User: What is the target, and where does the binder sit?

Model: The target is rebeccamycin O-methyltransferase from Bacillota, possibly just one domain. A 63-residue minibinder lays a strand along the edge of its sheet and a helix across the sheet's largely hydrophobic face. All structures and binding effects here come from prediction, not laboratory measurement.

User: The target sequence is MQQASVAELPFEAEQFDVVTAFETVYFWPELAQNFREVYRVLKPGGIFFICNEANGETTKDDKWTQIINGMTIYTDTALKEYLEQAGFCQIQSHKNKKGWLCVTAQKR

The starting binder, our first incumbent, is MKVSREEIERIVRELRRAPAFGMPRSLDSSDEETLEEKAALFLRFLKAMGFDPEEKRTYYISN

Modelled complex:
Amino acid sequence: MQQASVAELPFEAEQFDVVTAFETVYFWPELAQNFREVYRVLKPGGIFFICNEANGETTKDDKWTQIINGMTIYTDTALKEYLEQAGFCQIQSHKNKKGWLCVTAQKR
Amino acid sequence: MKVSREEIERIVRELRRAPAFGMPRSLDSSDEETLEEKAALFLRFLKAMGFDPEEKRTYYISN
Repeated sequence: MQQASVAELPFEAEQFDVVTAFETVYFWPELAQNFREVYRVLKPGGIFFICNEANGETTKDDKWTQIINGMTIYTDTALKEYLEQAGFCQIQSHKNKKGWLCVTAQKR
Repeated sequence: MKVSREEIERIVRELRRAPAFGMPRSLDSSDEETLEEKAALFLRFLKAMGFDPEEKRTYYISN
């Protein structure tokens, strides 16, 4: 059985109402393509929910990227841009005092 | 938006089972309280958008 990848999710199009990504987007290798795959497997009207314990705007975030190879901590602005490129709309973000970032995006 | 303990516990179970897609597991240091906070946050956003997590097919990806 082949290992699943965000570049090629093992589902047909339009199967899910919601896709979530918790603490994982930092390691997605081709974000524009990866978000297009999420878009593909979502039903029309579906929601993509991203939740990161890092928002890309703190010195703590810089420390993590120095320690761990291949980790990118995206800002809300960067995520919105990639989500728009993949076709998502109604993109909203929320940051808290702990430095967390949540983003929601909808498929038309 | 009302979020019950039972709903939170269900989402936490999903997060623990979710595929990480080959991501380094050394960053998966979230304790139970942090997982519950993430679950509650997800549930609040989902319900605010009018989605019922019990009736919606959801795919979980988590580190």

The first mutant has isoleucine in place of Leu15, phenylalanine in place of Pro19 and arginine in place of Met49. Leu15 touches target Phe22, Pro19 has no steady partner, and Met49 touches target Ile47 and Thr104. Predict the consequence for engagement.

Model: Probably stronger engagement, so this becomes the incumbent. Ile15 keeps its contact, Phe19 reaches target Phe22 and Glu23, and Arg49 hydrogen-bonds to target Thr104 and the Gln90 backbone. Added aromatic packing and polar anchoring may both contribute.

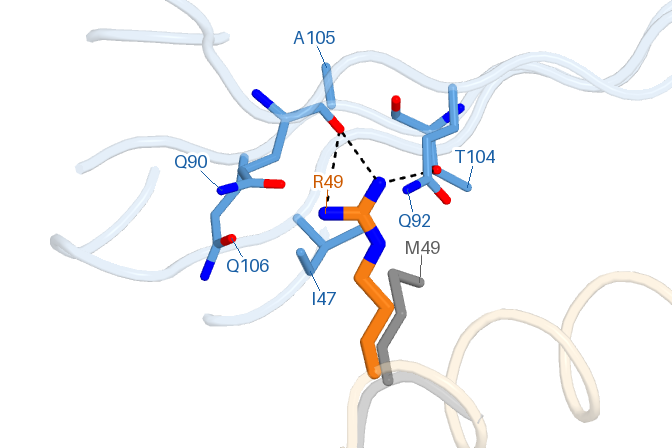
Arginine in place of Met49 near target Ile47, Gln90 and Thr104, with the old side chain gray, the new orange and the target blue. These views use one predicted model apiece and draw its polar contacts as dashes; only those that persist from model to model count as bonds in the text.

User: Take tyrosine in place of Phe21, glutamine in place of Lys38 and alanine in place of Tyr60. Phe21 touches target Gln3, Lys38 pairs with target Glu23 and Glu53, and Tyr60 covers target Thr20 and Phe22. Tighter or looser?

Model: Far looser in the prediction, with no reliable placement. Glutamine cannot form salt bridges and alanine covers little surface, so either could be responsible.

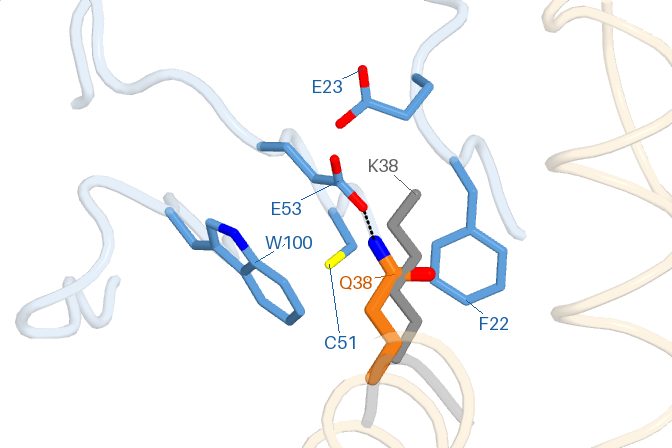
Glutamine in place of Lys38 near target Glu23 and Glu53.

User: Is lysine in place of Arg57, asparagine in place of Tyr59 and phenylalanine in place of Ser62 likely stickier? Arg57 and Tyr59 pair with the target's strand, Tyr59 also touching its Phe11, Phe16 and Val19. Ser62 only grazes the target.

Model: No, likely far less sticky. Phe62 finds hydrophobic partners, including target Val6 and Trp28, but binder positions 57 and 59 lose their backbone hydrogen bonds, suggesting disrupted strand pairing.

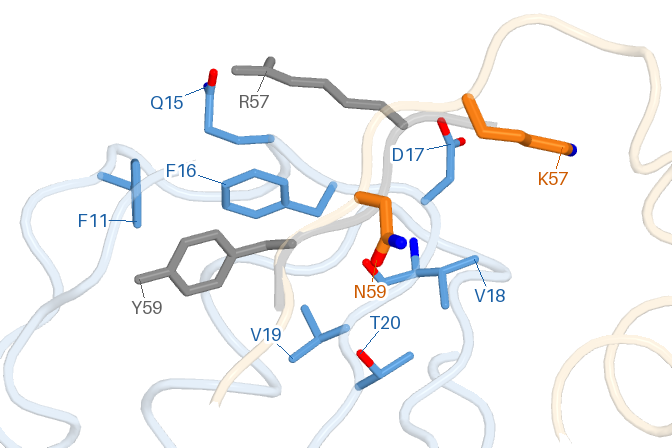
Asparagine in place of Tyr59 and lysine in place of Arg57 near target Phe16 and Asp17.

User: What does arginine in place of Leu27, serine in place of Glu37 and glutamine in place of Phe45 do? The originals respectively touch target Tyr26 and Met71, pair with its Lys98, and lie against its Phe49.

Model: Predicted binding weakens sharply, and the docking is uncertain. Two hydrophobic side chains turn polar and a salt bridge becomes impossible, all plausible costs.

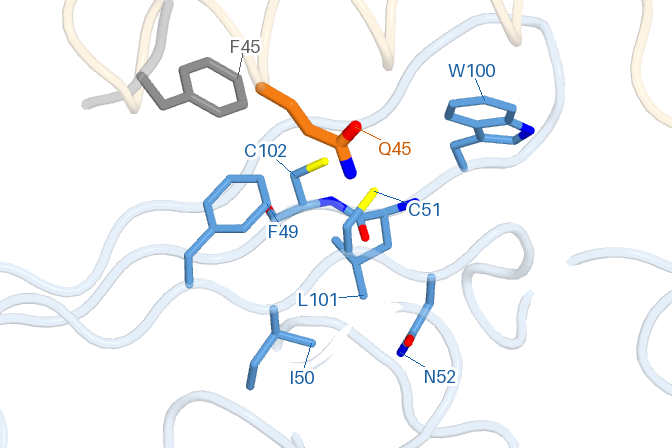
Glutamine in place of Phe45, overlaid on the incumbent's pose near target Phe49 and Cys102.

User: Predict engagement with tryptophan in place of Arg57, and glutamate in place of both Thr58 and Asn63. Arg57 hydrogen-bonds to the target's Gln15 backbone, while the others touch target Val18 and Thr24.

Model: Probably much weaker, without a dependable pose. Trading a positive charge for negative ones near target Asp17 may be unfavorable.

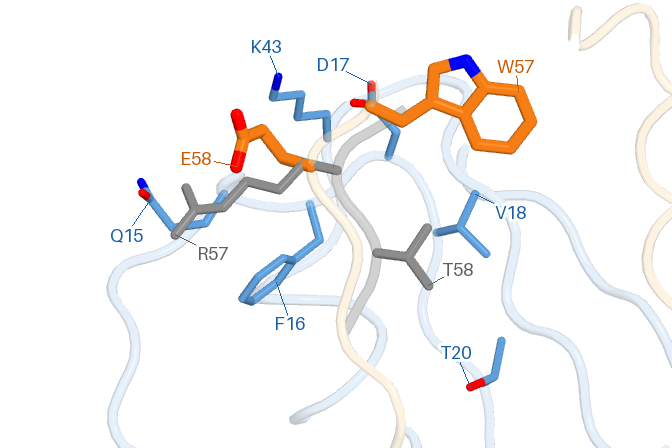
Tryptophan in place of Arg57 and glutamate in place of Thr58 near target Asp17 and Val18.

User: Consider valine in place of Phe21, glutamate in place of Lys38, tyrosine in place of Arg57 and leucine in place of Ile61. The originals meet target Gln3, Glu53, Gln15 and Trp28, respectively. Tighter or looser?

Model: Much looser, by prediction, and no trustworthy complex emerges. Repulsion between Glu38 and the target's glutamates is one possible cause.

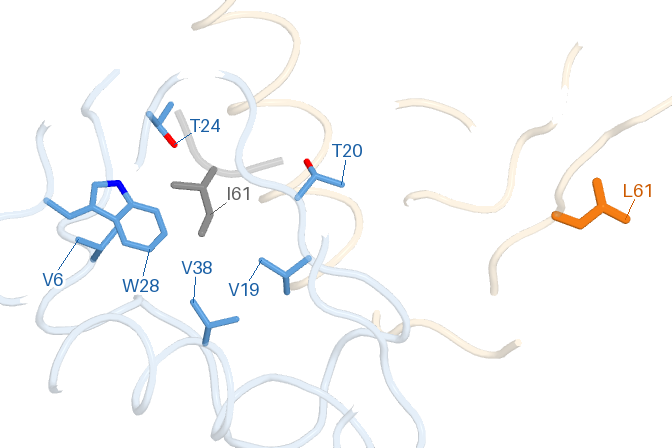
Leucine in place of Ile61, overlaid on the incumbent's pose near target Val19 and Trp28.

User: Is glutamate in place of Leu27, threonine in place of Leu46 and arginine in place of Tyr59 likely stickier? These currently touch target Met71, Val18 and Phe11, respectively.

Model: No, likely much less sticky, with its position unresolved. Each substitution brings polarity to a hydrophobic contact, where shedding water probably goes unrewarded.

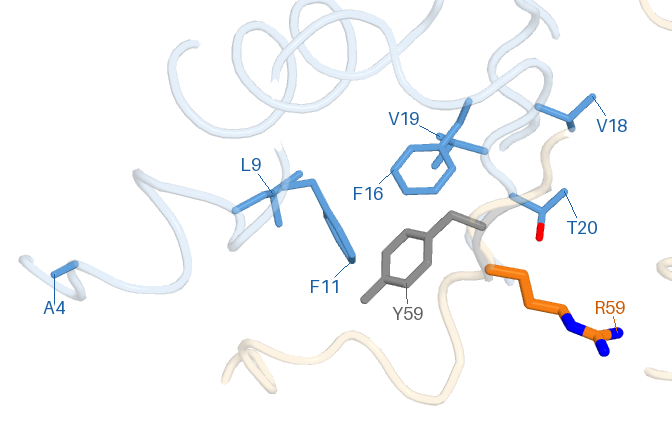
Arginine in place of Tyr59 near target Phe11 and Phe16.

User: What about serine in place of Phe42, methionine in place of both Leu46 and Tyr59, and lysine in place of Arg57? Phe42 spans target Val18, Thr20, Phe22 and Phe49, Leu46 touches target Val18, and the others pair with the target's strand.

Model: Modelled binding weakens greatly. Strand pairing survives, but Ser42 and Met46 both miss target Val18, and Lys57 lacks the bond to target Gln15. Thinner packing on the sheet may matter.

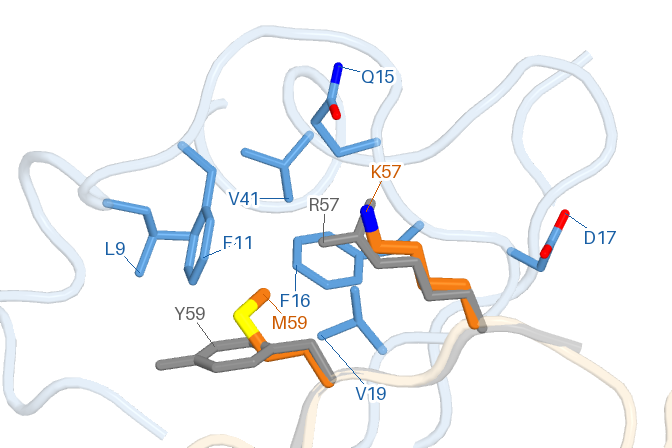
Methionine in place of Tyr59 and lysine in place of Arg57 near target Phe11, Gln15 and Phe16.

User: Predict engagement with glutamine in place of both Glu32 and Asn63, leucine in place of Phe42 and valine in place of Lys56. Glu32 has no steady partner, Asn63 touches target Thr24, Phe42 covers the sheet, and Lys56 touches target Asp17.

Model: Probably stronger, and all these carry forward. Leu42 retains target Thr20, Phe22 and Phe49, while Val56 picks up target Val18. The glutamines make little or no contact. The sheet apparently accepts a smaller hydrophobic residue, though no substitution earns individual credit.

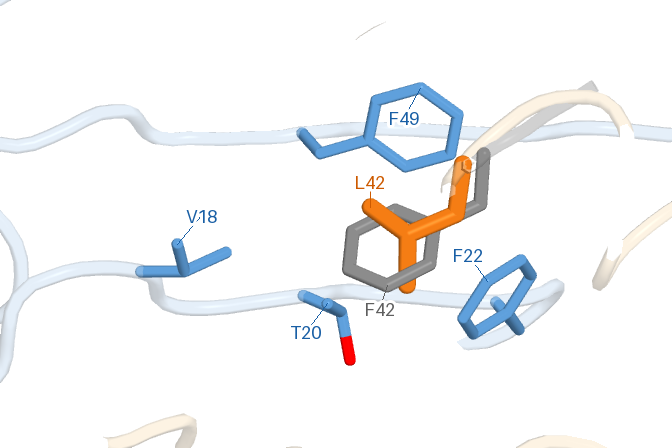
Leucine in place of Phe42 near target Thr20, Phe22 and Phe49.

User: Take proline in place of Ser26, serine in place of Asp28 and alanine in place of Ser30. Only Ser26 has a steady contact, with target Ile68. Tighter or looser?

Model: Tighter, as predicted, making this the incumbent. Ser28 hydrogen-bonds to target Glu53, which aspartate might repel. Pro26 and Ala30 have no steady partners, though proline may stiffen the loop.

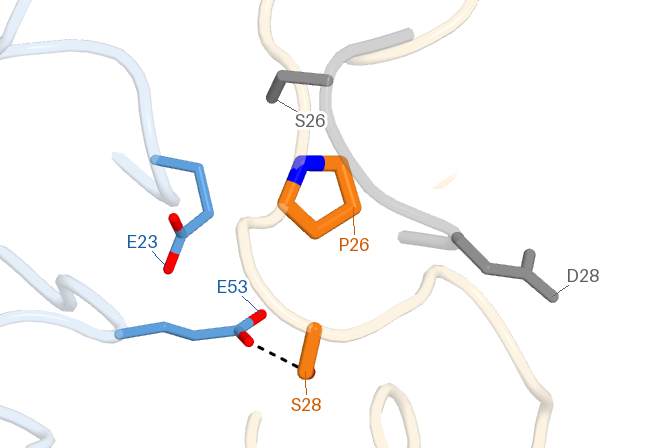
Proline in place of Ser26 and serine in place of Asp28 near target Glu23 and Glu53, with the old binder overlaid on the new pose.

User: Is valine in place of Ile15, methionine in place of Lys38, asparagine in place of Leu41 and glycine in place of Gln63 likely stickier? The originals meet target Phe22, the glutamate pair, Trp100 and Trp28, respectively.

Model: No, likely far less sticky. Met38 still packs but forms no salt bridges, Asn41 leaves target Trp100, and binder Glu37 loses target Lys98. The helix seems less well anchored.

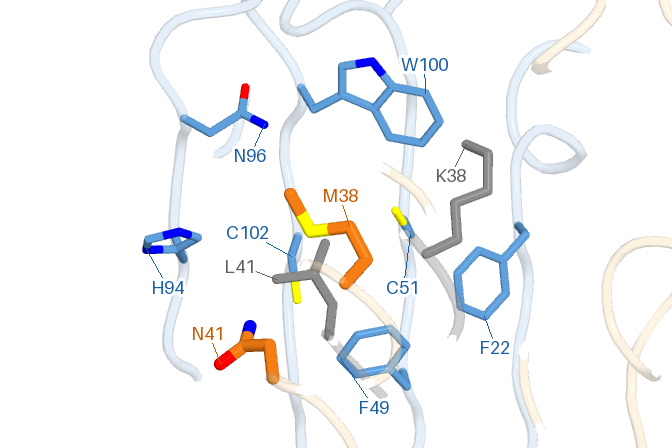
Methionine in place of Lys38 and asparagine in place of Leu41 near target Phe22 and Trp100.

User: What does isoleucine in place of Leu46, asparagine in place of Glu55 and phenylalanine in place of Tyr59 do? Leu46 touches target Val18, Glu55 skims its Asp17, and Tyr59 meets its Phe11 and Phe16.

Model: Predicted binding weakens greatly. All these positions keep their partners, so local contacts do not explain it. Farther away, binder Leu27 loses target Trp64 and Met71.

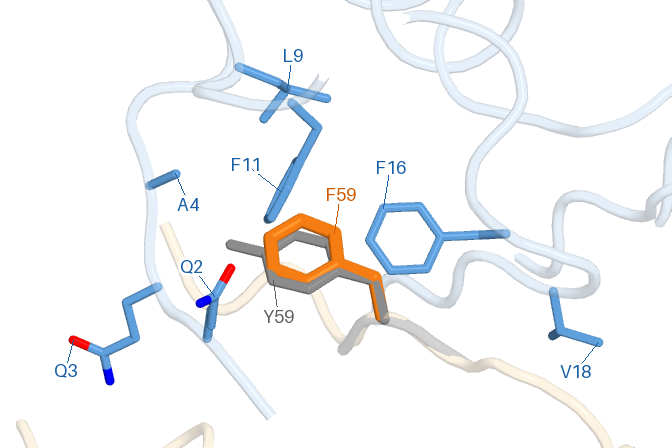
Phenylalanine in place of Tyr59 near target Gln2, Phe11 and Phe16.

User: Predict engagement with asparagine in place of Lys38, histidine in place of both Phe45 and Ile61, and valine in place of Thr58. The originals meet the target's glutamate pair, Phe49, Val19 and Val18, respectively.

Model: Probably much weaker. His45 hydrogen-bonds to target Gln92 but leaves its Ile47 and Phe49, His61 loses target Val19, and Asn38 makes no salt bridges. The new bond seemingly cannot compensate.

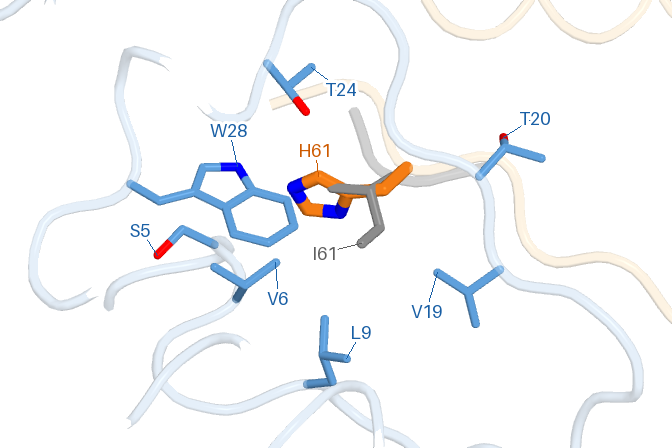
Histidine in place of Ile61 near target Val6, Val19 and Trp28.

User: Consider valine in place of Pro26, arginine in place of Leu41 and lysine in place of Tyr59. Pro26 lacks steady contacts, Leu41 touches target Trp100, and Tyr59 meets target Phe11 and Phe16. Tighter or looser?

Model: Far looser is the prediction, with no convincing arrangement. Charges may sit poorly at these hydrophobic contacts.

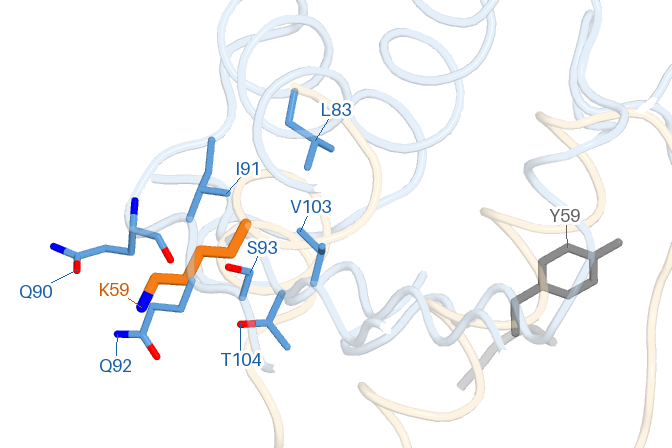
Lysine in place of Tyr59, with the mutant overlaid on the incumbent's pose and target Gln90, Gln92 and Thr104 drawn.

User: Is proline in place of Ser28, methionine in place of Glu37, valine in place of Leu41 and glutamate in place of Arg57 likely stickier? The originals engage target Glu53, Lys98, Trp100 and Gln15, respectively.

Model: No, likely much less sticky. Each of those contacts disappears, although Glu57 keeps the strand pairing. Backbone bonds alone appear insufficient.

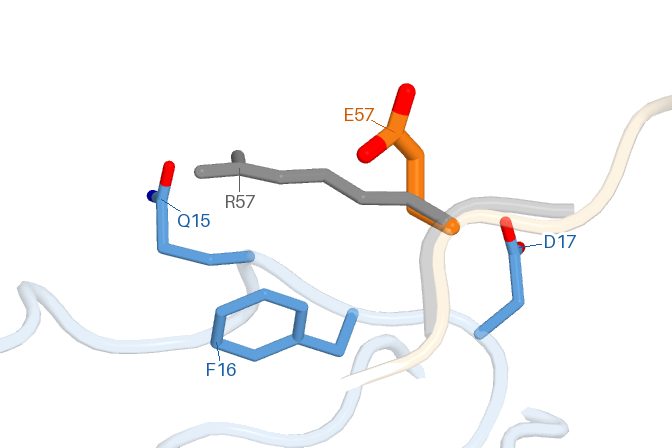
Glutamate in place of Arg57 near target Gln15, Phe16 and Asp17.

User: What does phenylalanine in place of Leu27, leucine in place of Glu37 and arginine in place of Ile61 do? Leu27 touches target Tyr26, Trp64 and Met71, Glu37 pairs with target Lys98, and Ile61 touches target Val6, Val19 and Trp28.

Model: It weakens predicted binding. Phe27 adds contacts and Arg61 hydrogen-bonds to the target's Ala4 backbone, but losing the Lys98 salt bridge and Val19 packing may outweigh that.

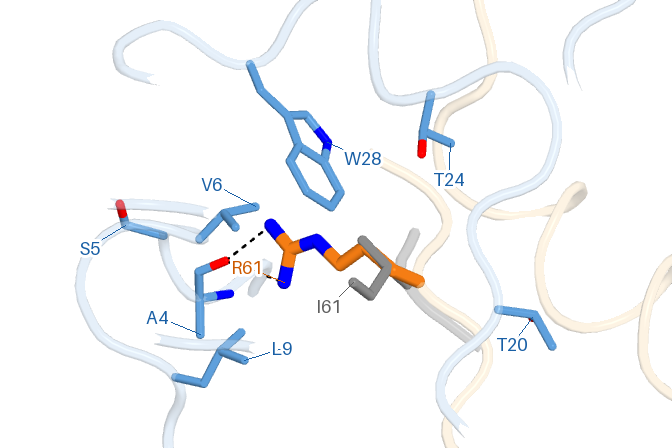
Arginine in place of Ile61 near target Ala4, Val6 and Trp28.

User: Predict engagement with arginine in place of Pro24, isoleucine in place of Val56, glutamate in place of Tyr60 and leucine in place of Gln63. The originals respectively graze target Phe27, touch its Val18, cover its Phe22 and hydrogen-bond to its Trp28.

Model: Probably far weaker, with the pose in doubt. Swapping an aromatic ring for a charge beside target Phe22 is one suspect.

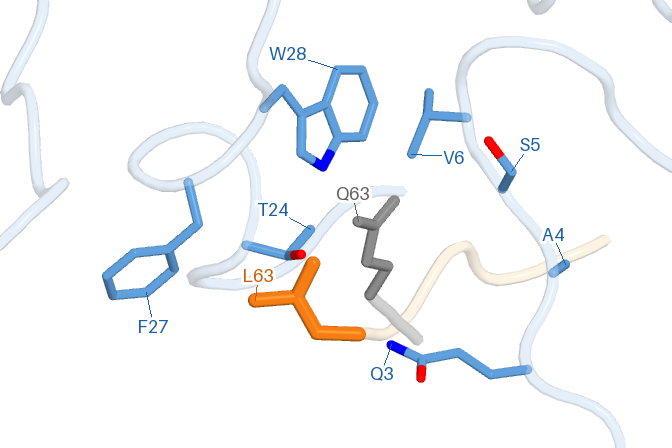
Leucine in place of Gln63 near target Thr24 and Trp28.

User: Take glutamate in place of both Leu27 and Tyr60, with alanine in place of Ser62. Leu27 touches target Tyr26, Trp64 and Met71, Tyr60 covers target Thr20 and Phe22, and Ser62 skims target Thr24. Tighter or looser?

Model: Much looser in the prediction, and it cannot be placed reliably. Both glutamates replace hydrophobic contacts and might also repel the target's acidic residues.

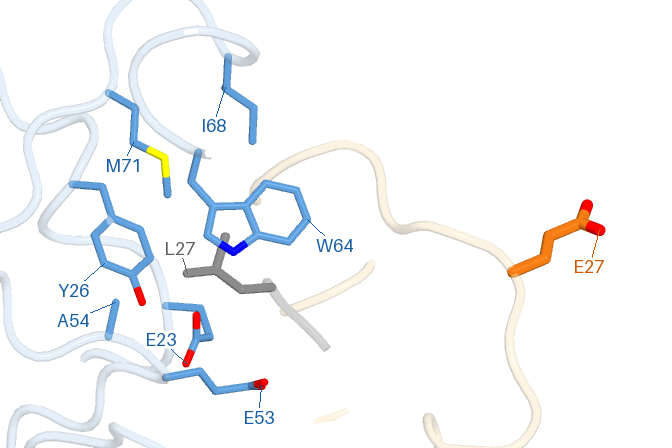
Glutamate in place of Leu27, overlaid on the incumbent's pose near target Tyr26, Trp64 and Met71.

User: Is tryptophan in place of Leu27, glutamate in place of Leu41 and methionine in place of Phe45 likely stickier? The originals touch target Trp64, Trp100 and Phe49, respectively.

Model: No, likely far less sticky. Met45 keeps its partners, but Trp27 finds no steady contact and Glu41 leaves target Trp100. Excess bulk and misplaced charge are plausible causes.

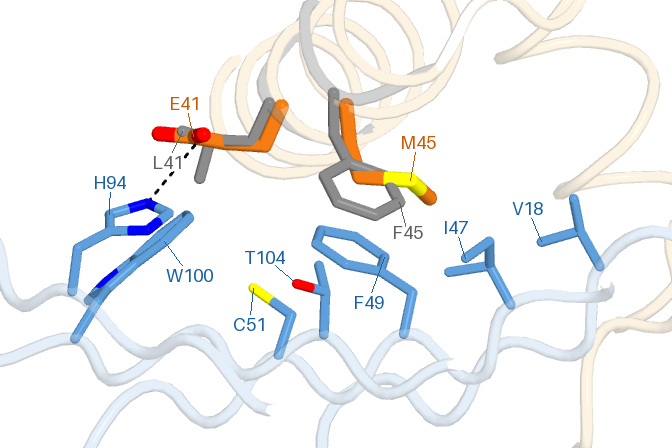
Methionine in place of Phe45 and glutamate in place of Leu41 near target Phe49 and Trp100.

User: Which design is best overall?

Model: The incumbent combining the three accepted sets of substitutions, last changed by Pro26, Ser28 and Ala30. Its predicted binding is far better than the start's, with a confidently modelled interface.

Its sequence is MKVSREEIERIVREIRRAFAFGMPRPLSSADQETLEEKAALLLRFLKARGFDPEEVRTYYISQ

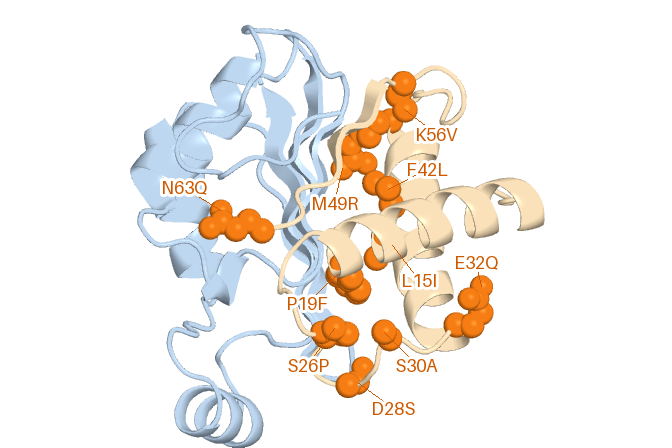
The final complex, with the target pale blue, the binder pale orange and changed side chains as orange spheres.

User: What does this target want from a binder?

Model: The predictions favor a strand, binder residues 57 to 61, paired with target Asp17 to Thr20. It carries arginine at 57 for target Gln15, tyrosines at 59 and 60 for the target's phenylalanines, and isoleucine at 61 for its Val6, Val19 and Trp28.

They also favor hydrophobic side chains at binder positions 41, 42, 45 and 46 over the sheet, phenylalanine at 19 against target Phe22, and leucine at 27 against target Tyr26, Trp64 and Met71. Around these, binder Lys38 pairs with target Glu23 and Glu53, binder Glu37 with target Lys98, and binder Ser28 and Arg49 hydrogen-bond to target Glu53 and Gln92.

They disfavor polar or charged replacements at the hydrophobic contacts, loss of the salt bridges and disruption of the strand. Since substitutions always come in groups, each single-position preference remains an inference.